# Tuning a minibinder against ribosomal protein uL23

The target is large ribosomal subunit protein uL23 from *Fusobacterium nucleatum* subsp. *nucleatum*.

Target sequence: MNVYDIIKKPVVTEKTELLRKEYNKYTFEVHPKANKIEIKKAVEAIFNVKVEDVATINKKPITKRHGMRLYKTQAKKKAIVKLAKENTITYSKEV

Starting binder: DDYIEYAYIYLMIDIYKVKEKLKFLIKSKKISKKKKKKFRILLKKIIILMKELRNAMKNRKLSKKILKRYAIKLMRIVRKIKKILQ

Backbone model:
């Protein structure tokens, strides 16, 4: 229900930089419960761009053992957002 | 790859969060009419900040100094929201 908590931060790695430069795809950490429609709308509202496609990557909680106790790790979610042609969040296109 | 590009992305996400918080406060039945009027003024300022930053990025006119100036403007708005809610 908290709309302003859908997009948390950009994910910056060597791999995500390649995706941005080569494929106009931006990677964000997003709320674990956010769906593709909500992510698309949030990105479009933040940056005033048109989103062509959203792919999500769920990092499921895993069960870990600590002595006699079991714990679950925190779920994390990433989204790879492809922008429509000639739409960019930044000026990353080379001349 | 560029400090300015990612600083812009981080700042826009933060400004948007403040924008949506203001929209929520303006609609809240728990907030007085007088406070809502103040929040509407701040919401207009946030919308202008977003438009200015987007335009500066598209026109390749952003610098580290300009980004810091906008971050300070955002922090001032956040402080005003907190004071109004006291």
């Amino acid at each position: 229900m908290n709309v302003y908590d859908i997009i948390k931060k950009p994910v910056v790695t060597e791999k995500t930089e390649l995706l941005r430069k080569e494929y106009n795809k931006y990677t964000f950490e997003v709320h674990p419960k956010a769906n593709k429609i909500e992510i698309k709308k949030a990105v479009e509202a933040i940056f005033n761009v048109k989103v062509e496609d959203v792919a999500t990557i769920n990092k499921k909680p895993i069960t870990k053992r600590h002595g006699m106790r079991l714990y679950k790790t925190q779920a994390k979610k990433k989204a790879i957002v492809k922008l429509a042609k000639e739409n960019t969040i930044t000026y990353s296109k080379e001349v | 790859d560029d400090y300015i590009e990612y600083a812009y992305i981080y700042l826009m996400i933060d400004i948007y969060k403040v924008k949506e918080k203001l929209k929520f406060l303006i609609k809240s039945k728990k907030i007085s009419k007088k406070k809502k009027k103040k929040f509407r003024i701040l919401l207009k300022k946030i919308i202008i900040l977003m438009k200015e930053l987007r335009n500066a990025m598209k026109n390749r006119k952003l610098s580290k100094k300009i980004l810091k100036r906008y971050a300070i403007k955002l922090m001032r708005i956040v402080r005003k929201i907190k004071k109004i809610l006291q």

All structures and binding outcomes here are computed predictions, and none comes from an assay.

## Step 1: Tyr8→Asn

Tyr8, on the binder's first helix, rests against the target's Phe47. Here is the call for Tyr8→Asn: predicted binding is down.

Asn8 hydrogen-bonds to the target loop at Thr90 and Ser92, but the Phe47 contact goes, as does the salt bridge from binder Glu5 to target Arg20. The new polar bonds apparently do not repay these losses. The starting binder remains the working design.

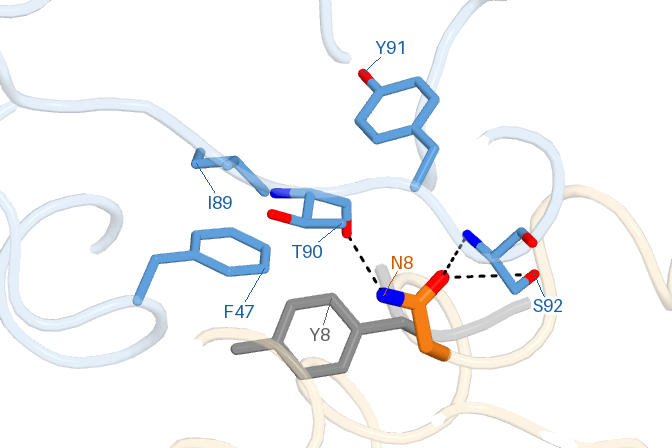
Tyr8→Asn near target Phe47, Thr90 and Ser92, with the old side chain gray, the new one orange and target residues blue. Throughout, dashed lines are the polar contacts of just the one model drawn; the discussion ignores those that don't recur across predictions.

## Step 2: Tyr6→Leu + Tyr10→Ile + Ile13→Phe + Glu20→Arg

Tyr6 touches target Pro10, Val12, Glu17 and Arg20, and Tyr10 covers target Lys9 and Pro10. Ile13 sits among target Ile7, Lys9 and Phe28, while Glu20 meets target Tyr4. The prediction marks this set as strongly affinity-reducing.

No reliable bound arrangement emerges, so contacts cannot tell us which swap is responsible.

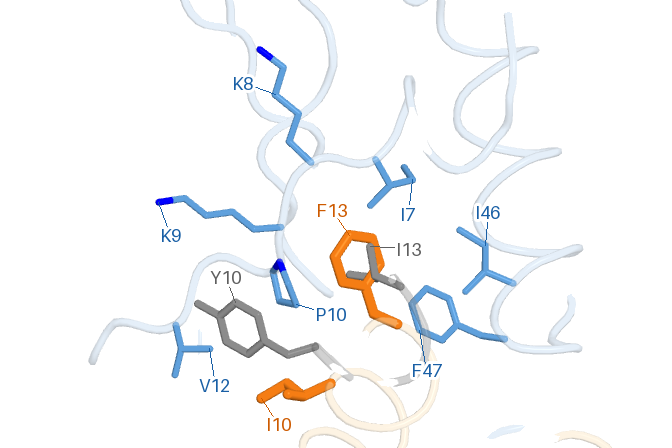
Ile13→Phe and Tyr10→Ile beside target Ile7, Lys9, Pro10 and Phe47.

## Step 3: Ile13→Met

Ile13, facing target Ile7, Lys9 and Phe28, now changes alone. In terms of predicted binding, the swap falls far behind the working design.

Met13 reaches target Lys8 but leaves Phe28, and binder Tyr10 loses target Lys9. Both side chains are hydrophobic, so the likely issue is shape: compact, branched isoleucine seems to fit better than flexible methionine.

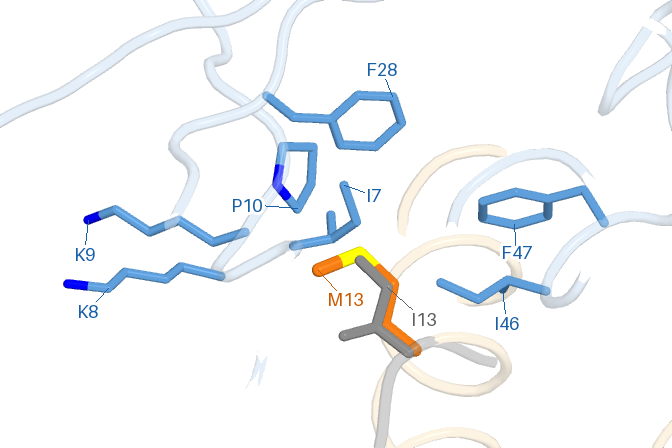
Ile13→Met with target Ile7, Lys8, Lys9 and Phe28.

## Step 4: Glu5→Asp

Glu5, early in the first helix, forms a salt bridge with target Arg20 and leans on Thr90. The computed binding call for Glu5→Asp is a gain.

Asp5 keeps both contacts and adds a hydrogen bond to target Ser92. Elsewhere, binder Asp2 pairs with target Lys21, and binder Lys58 and Arg60 make new contacts with target Tyr91. The shorter acid may let this loop settle closer without sacrificing the charge pair. Asp5 joins the working design.

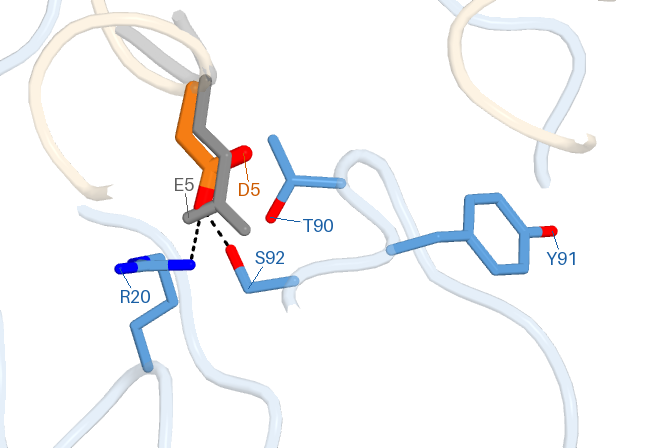
Glu5→Asp among target Arg20, Thr90, Tyr91 and Ser92.

## Step 5: Asp5→Gln + Ile9→Leu + Lys17→Tyr + Met57→Tyr

Asp5 links target Arg20 and Ser92, and Ile9 nestles among target Pro10, Tyr26, Phe47, Ile89 and Thr90. Lys17 only grazes the target, while Met57, on the second helix, meets target Thr90 and Tyr91. The predicted verdict on this variant is a severely impaired binder.

Both tyrosines gain hydrogen bonds to the target backbone. However, Gln5 cannot form the salt bridge, and Leu9 loses target Tyr26 and Thr90. Those losses may outweigh the additions, though no swap is isolated.

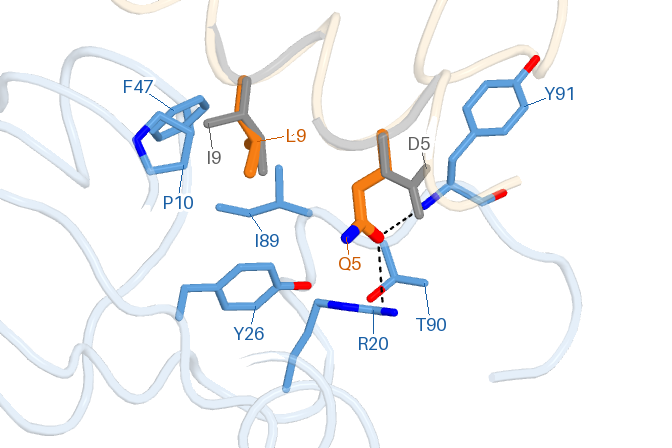
Ile9→Leu and Asp5→Gln with target Arg20, Tyr26, Phe47 and Thr90.

## Step 6: Tyr16→Phe

Tyr16, on the first helix, lies against target Ala45 and Ile46. Set against the working design, the variant is predicted to be an equivalent binder.

Phe16 makes the same contacts, suggesting that the hydroxyl is dispensable. The working design keeps Tyr16 at this step.

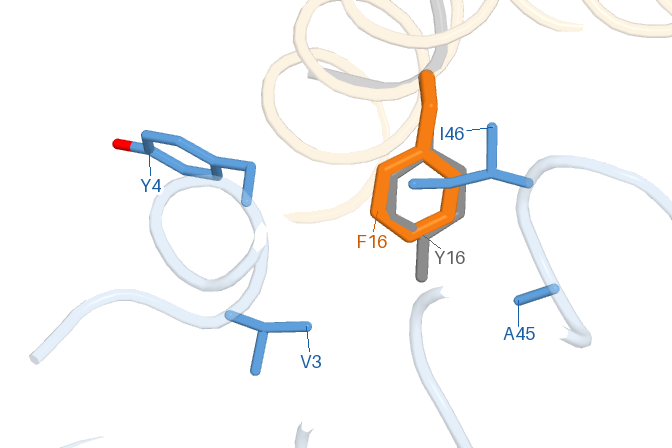
Tyr16→Phe beside target Ala45 and Ile46.

## Step 7: Asp2→Arg + Ala7→Gly + Tyr16→Phe + Met57→Asn

Asp2 pairs with target Arg20 and Lys21 but lies near the like charge of Glu17. Ala7 has no lasting contact, Tyr16 covers target Ala45 and Ile46, and Met57 touches target Thr90 and Tyr91. Here is the call for this set: predicted binding is up.

Arg2 forms salt bridges with target Glu14 and Glu17, despite the nearby positive Lys21. Asn57 hydrogen-bonds to the backbone of target Ile89, while positions 7 and 16 behave as before. Binder Ile13 also gains target Ile46 and Phe47. The new polar pairings plausibly help, but the credit belongs to the group. All four swaps are carried forward.

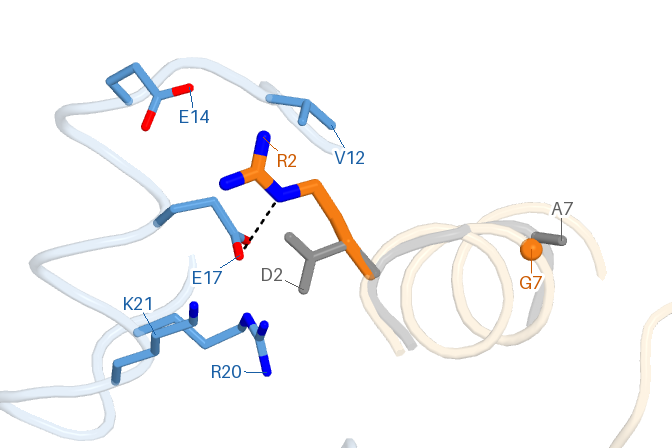
Asp2→Arg and Ala7→Gly with target Glu14, Glu17, Arg20 and Lys21.

## Step 8: Lys17→Arg

Binder Lys17 now touches target Tyr4 and hydrogen-bonds to the backbone of Lys8. In terms of modelled binding, Lys17→Arg is neither a gain nor a loss.

Arg17 adds bonds to the target backbone at Tyr4 and Ile7, while binder Glu20 loses target Val3. Extra hydrogen bonds may yield little when they replace bonds to water. Lys17 stays.

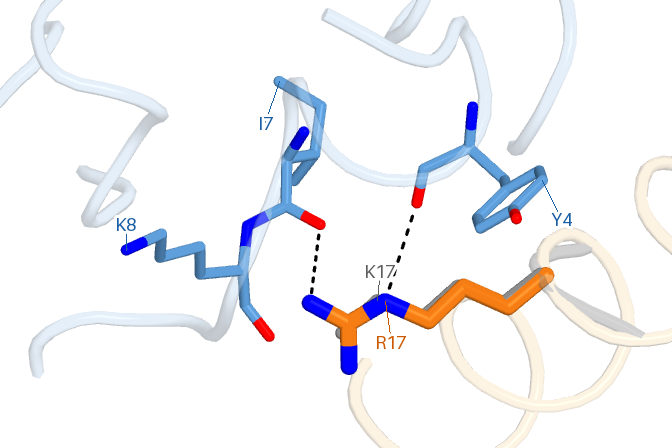
Lys17→Arg next to target Tyr4, Ile7 and Lys8.

## Step 9: Tyr8→Phe + Tyr10→Leu + Ile13→Asn + Phe16→Leu

Tyr8 now touches target Ile89, and Tyr10 covers target Lys9 and Pro10. Ile13 fills the patch around target Phe28 and Phe47, with Phe16 nearby on target Ala45 and Ile46. The computed binding call is a large loss.

The binder cannot be placed with confidence. Polar asparagine in a hydrophobic patch is a reasonable suspect, although the other swaps may contribute.

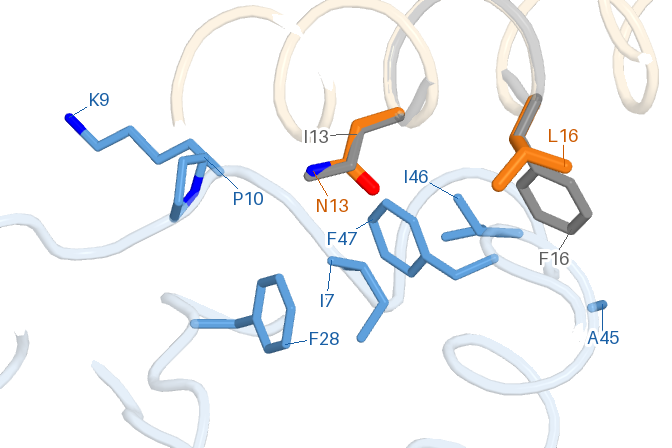
Ile13→Asn and Phe16→Leu, laid onto the earlier design's pose, with target Phe28, Ala45, Ile46 and Phe47.

## Step 10: Tyr6→Glu

Tyr6 spreads over target Pro10, Val12 and Glu17, hydrogen-bonding to the last. The predicted verdict on Tyr6→Glu is an impaired binder.

Glu6 retains only Val12. Binder Asp5 also loses its salt bridge, and binder Ile9 leaves target Tyr26. Removing the ring and placing an acid near the target's Glu17 probably both carry a cost.

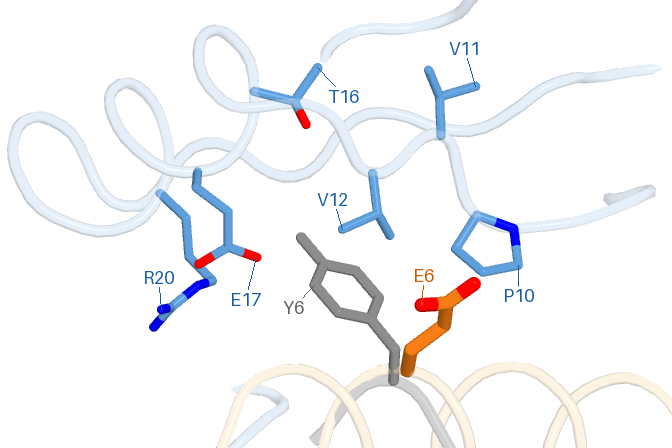
Tyr6→Glu facing target Pro10, Val12, Glu17 and Arg20.

## Step 11: Met12→Glu

Met12, midway along the first helix, lies on target Ile46 and Phe47. Set against the working design, this variant is expected to be a much weaker binder.

Glu12 touches only Phe47, and binder Ile13 also loses target Ile46. A carboxylate is costly to strip of water, and this hydrophobic surface presumably offers little in return.

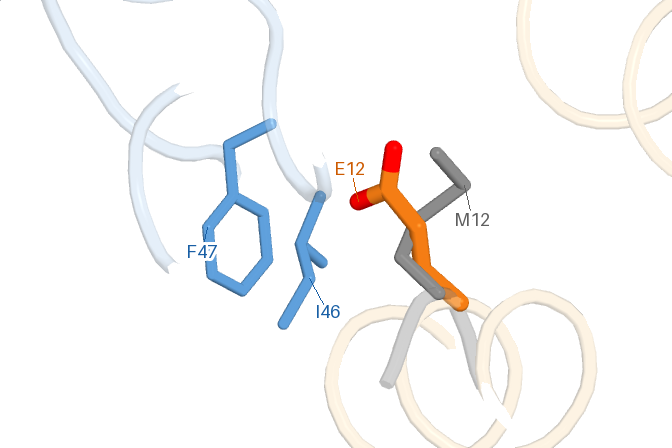
Met12→Glu against target Ile46 and Phe47.

## Step 12: Tyr8→Asp + Tyr10→Phe + Ile13→Val + Lys58→Ile

Tyr8 meets target Ile89, Tyr10 meets target Lys9 and Pro10, and Ile13 occupies the hydrophobic patch. Lys58, on the second helix, rests on target Tyr91. Here is the call for these swaps: predicted binding is sharply down.

The modelled complex is too uncertain to assign contacts. Adding charge at position 8 and shrinking position 13 could both weaken the packing, but this is conjecture.

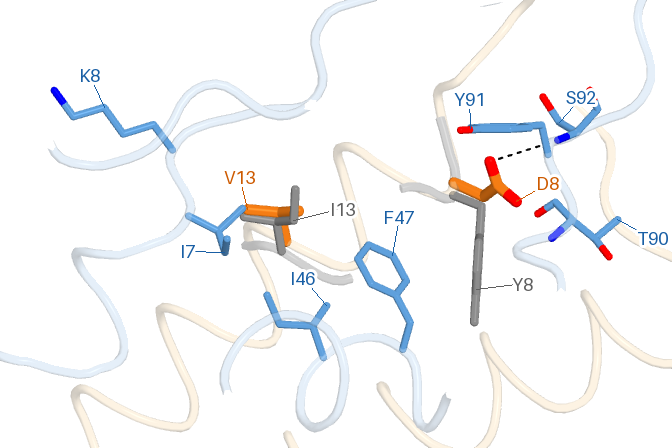
Ile13→Val and Tyr8→Asp with target Ile7, Ile46, Phe47 and Tyr91.

## Step 13: Asp5→Glu + Lys17→Arg + Arg54→Met + Asn57→Phe

Asp5 bonds to target Arg20 and Ser92. The other three hydrogen-bond to the target backbone: Lys17 at Lys8, Arg54 at Ala45 and Ile46, and Asn57 at Ile89. In terms of predicted binding, the set is a major setback.

Glu5 keeps the salt bridge but loses Ser92, Met54 scarcely reaches the target, and Phe57 offers packing without a hydrogen bond. Since Lys17→Arg alone is neutral, the polar bonds lost at the other positions are the likelier cause.

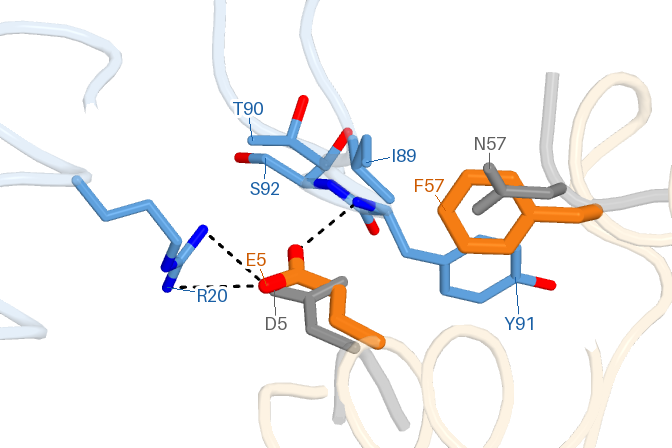
Asp5→Glu and Asn57→Phe near target Arg20, Ile89, Tyr91 and Ser92.

## Step 14: Asp5→Glu + Tyr10→Leu + Glu20→Asp + Arg60→Phe

Asp5 holds target Arg20 and Ser92, and Tyr10 covers target Lys9 and Pro10. Glu20 touches target Val3 and Tyr4, while Arg60, in a binder loop, meets target Tyr91 and Lys93. The computed binding call is a heavy loss.

Phe60 still lies along the target loop, but Glu5, Leu10 and Asp20 lose target Ser92, Lys9 and Val3, respectively. Binder Ile13 also leaves target Lys9. The first helix seems to loosen at several points.

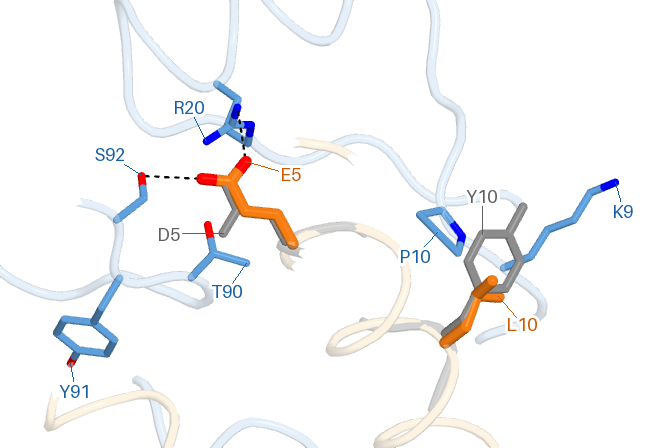
Asp5→Glu and Tyr10→Leu with target Lys9, Pro10, Arg20 and Ser92.

## Step 15: Lys58→Asn

Lys58 has just one steady partner, the target's Tyr91. The predicted verdict on Lys58→Asn is a greatly impaired binder.

Asn58 makes no persistent contact, perhaps because it is too short to reach the ring. That change alone hardly explains so large a drop.

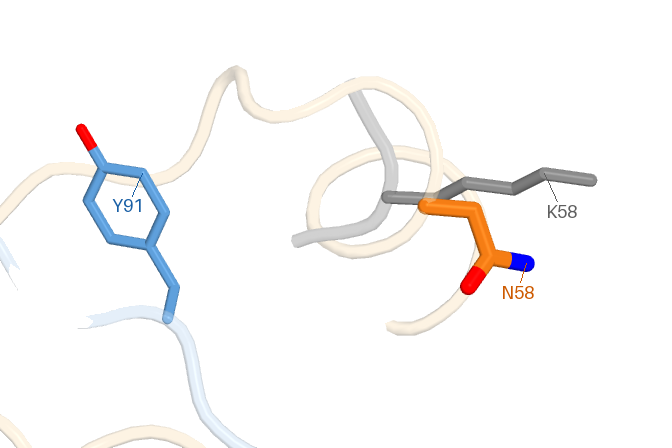
Lys58→Asn beside target Tyr91.

## Step 16: Tyr10→Phe + Lys17→Phe + Glu20→Pro + Met50→Leu

Tyr10 contacts target Lys9 and Pro10, Lys17 contacts target Tyr4 and Lys8, and Glu20 contacts target Val3 and Tyr4. Met50 only brushes target Ala45 and Ile46. Set against the working design, the variant is predicted to bind far more weakly.

No dependable binding geometry results. Proline may distort the first helix, and Phe17 cannot supply lysine's side-chain hydrogen bond, but neither effect is tested separately.

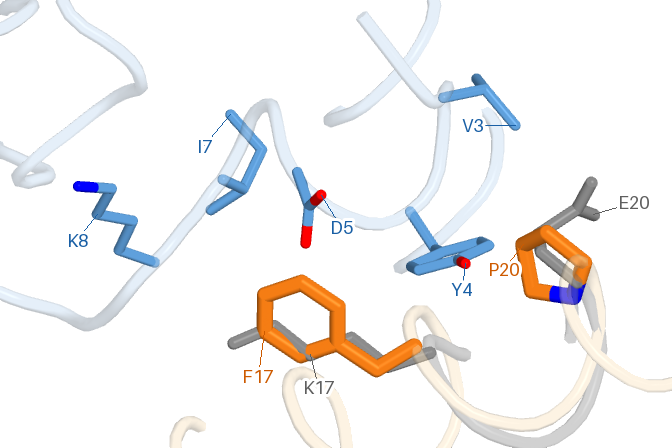
Lys17→Phe and Glu20→Pro, laid onto the earlier design's pose, with target Val3, Tyr4 and Lys8.

## The resulting design

The best design is the one from step 7, carrying Asp2→Arg + Glu5→Asp + Ala7→Gly + Tyr16→Phe + Met57→Asn. It is predicted to bind far better than the start, with a confidently modelled interface.

Final binder: DRYIDYGYIYLMIDIFKVKEKLKFLIKSKKISKKKKKKFRILLKKIIILMKELRNANKNRKLSKKILKRYAIKLMRIVRKIKKILQ

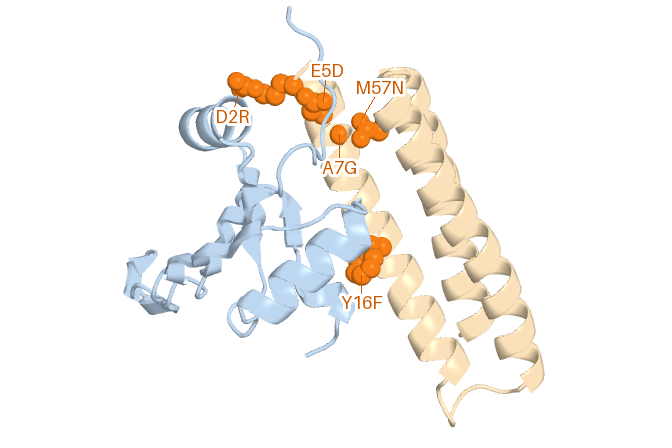
The final complex, with the target pale blue, the binder pale orange and side chains that differ from the start as orange spheres.

## What uL23 wants from a binder

The predictions favor a first helix that lays hydrophobic side chains across the target's Pro10, Phe28, Ile46 and Phe47. Single swaps support Tyr6, Tyr8, Met12 and the branched Ile13 on the binder, while Ile9 and Tyr10 are supported only by their contacts and by grouped swaps. Position 16 accepts tyrosine or phenylalanine.

Around this core, the predictions favor a short acid at position 5 for target Arg20 and Ser92, lysine or arginine at 17, and the long Lys58 against target Tyr91. Less certain are binder Arg2, facing target Glu14 and Glu17, and the hydrogen-bond donors Arg54 and Asn57, which engage the target backbone.

The swaps to avoid put acids at binder positions 6 or 12, asparagine at 8 or 58, or a differently shaped side chain at 13. Added hydrogen bonds do not by themselves raise predicted affinity, and the favored designs add polar contacts while preserving the hydrophobic core.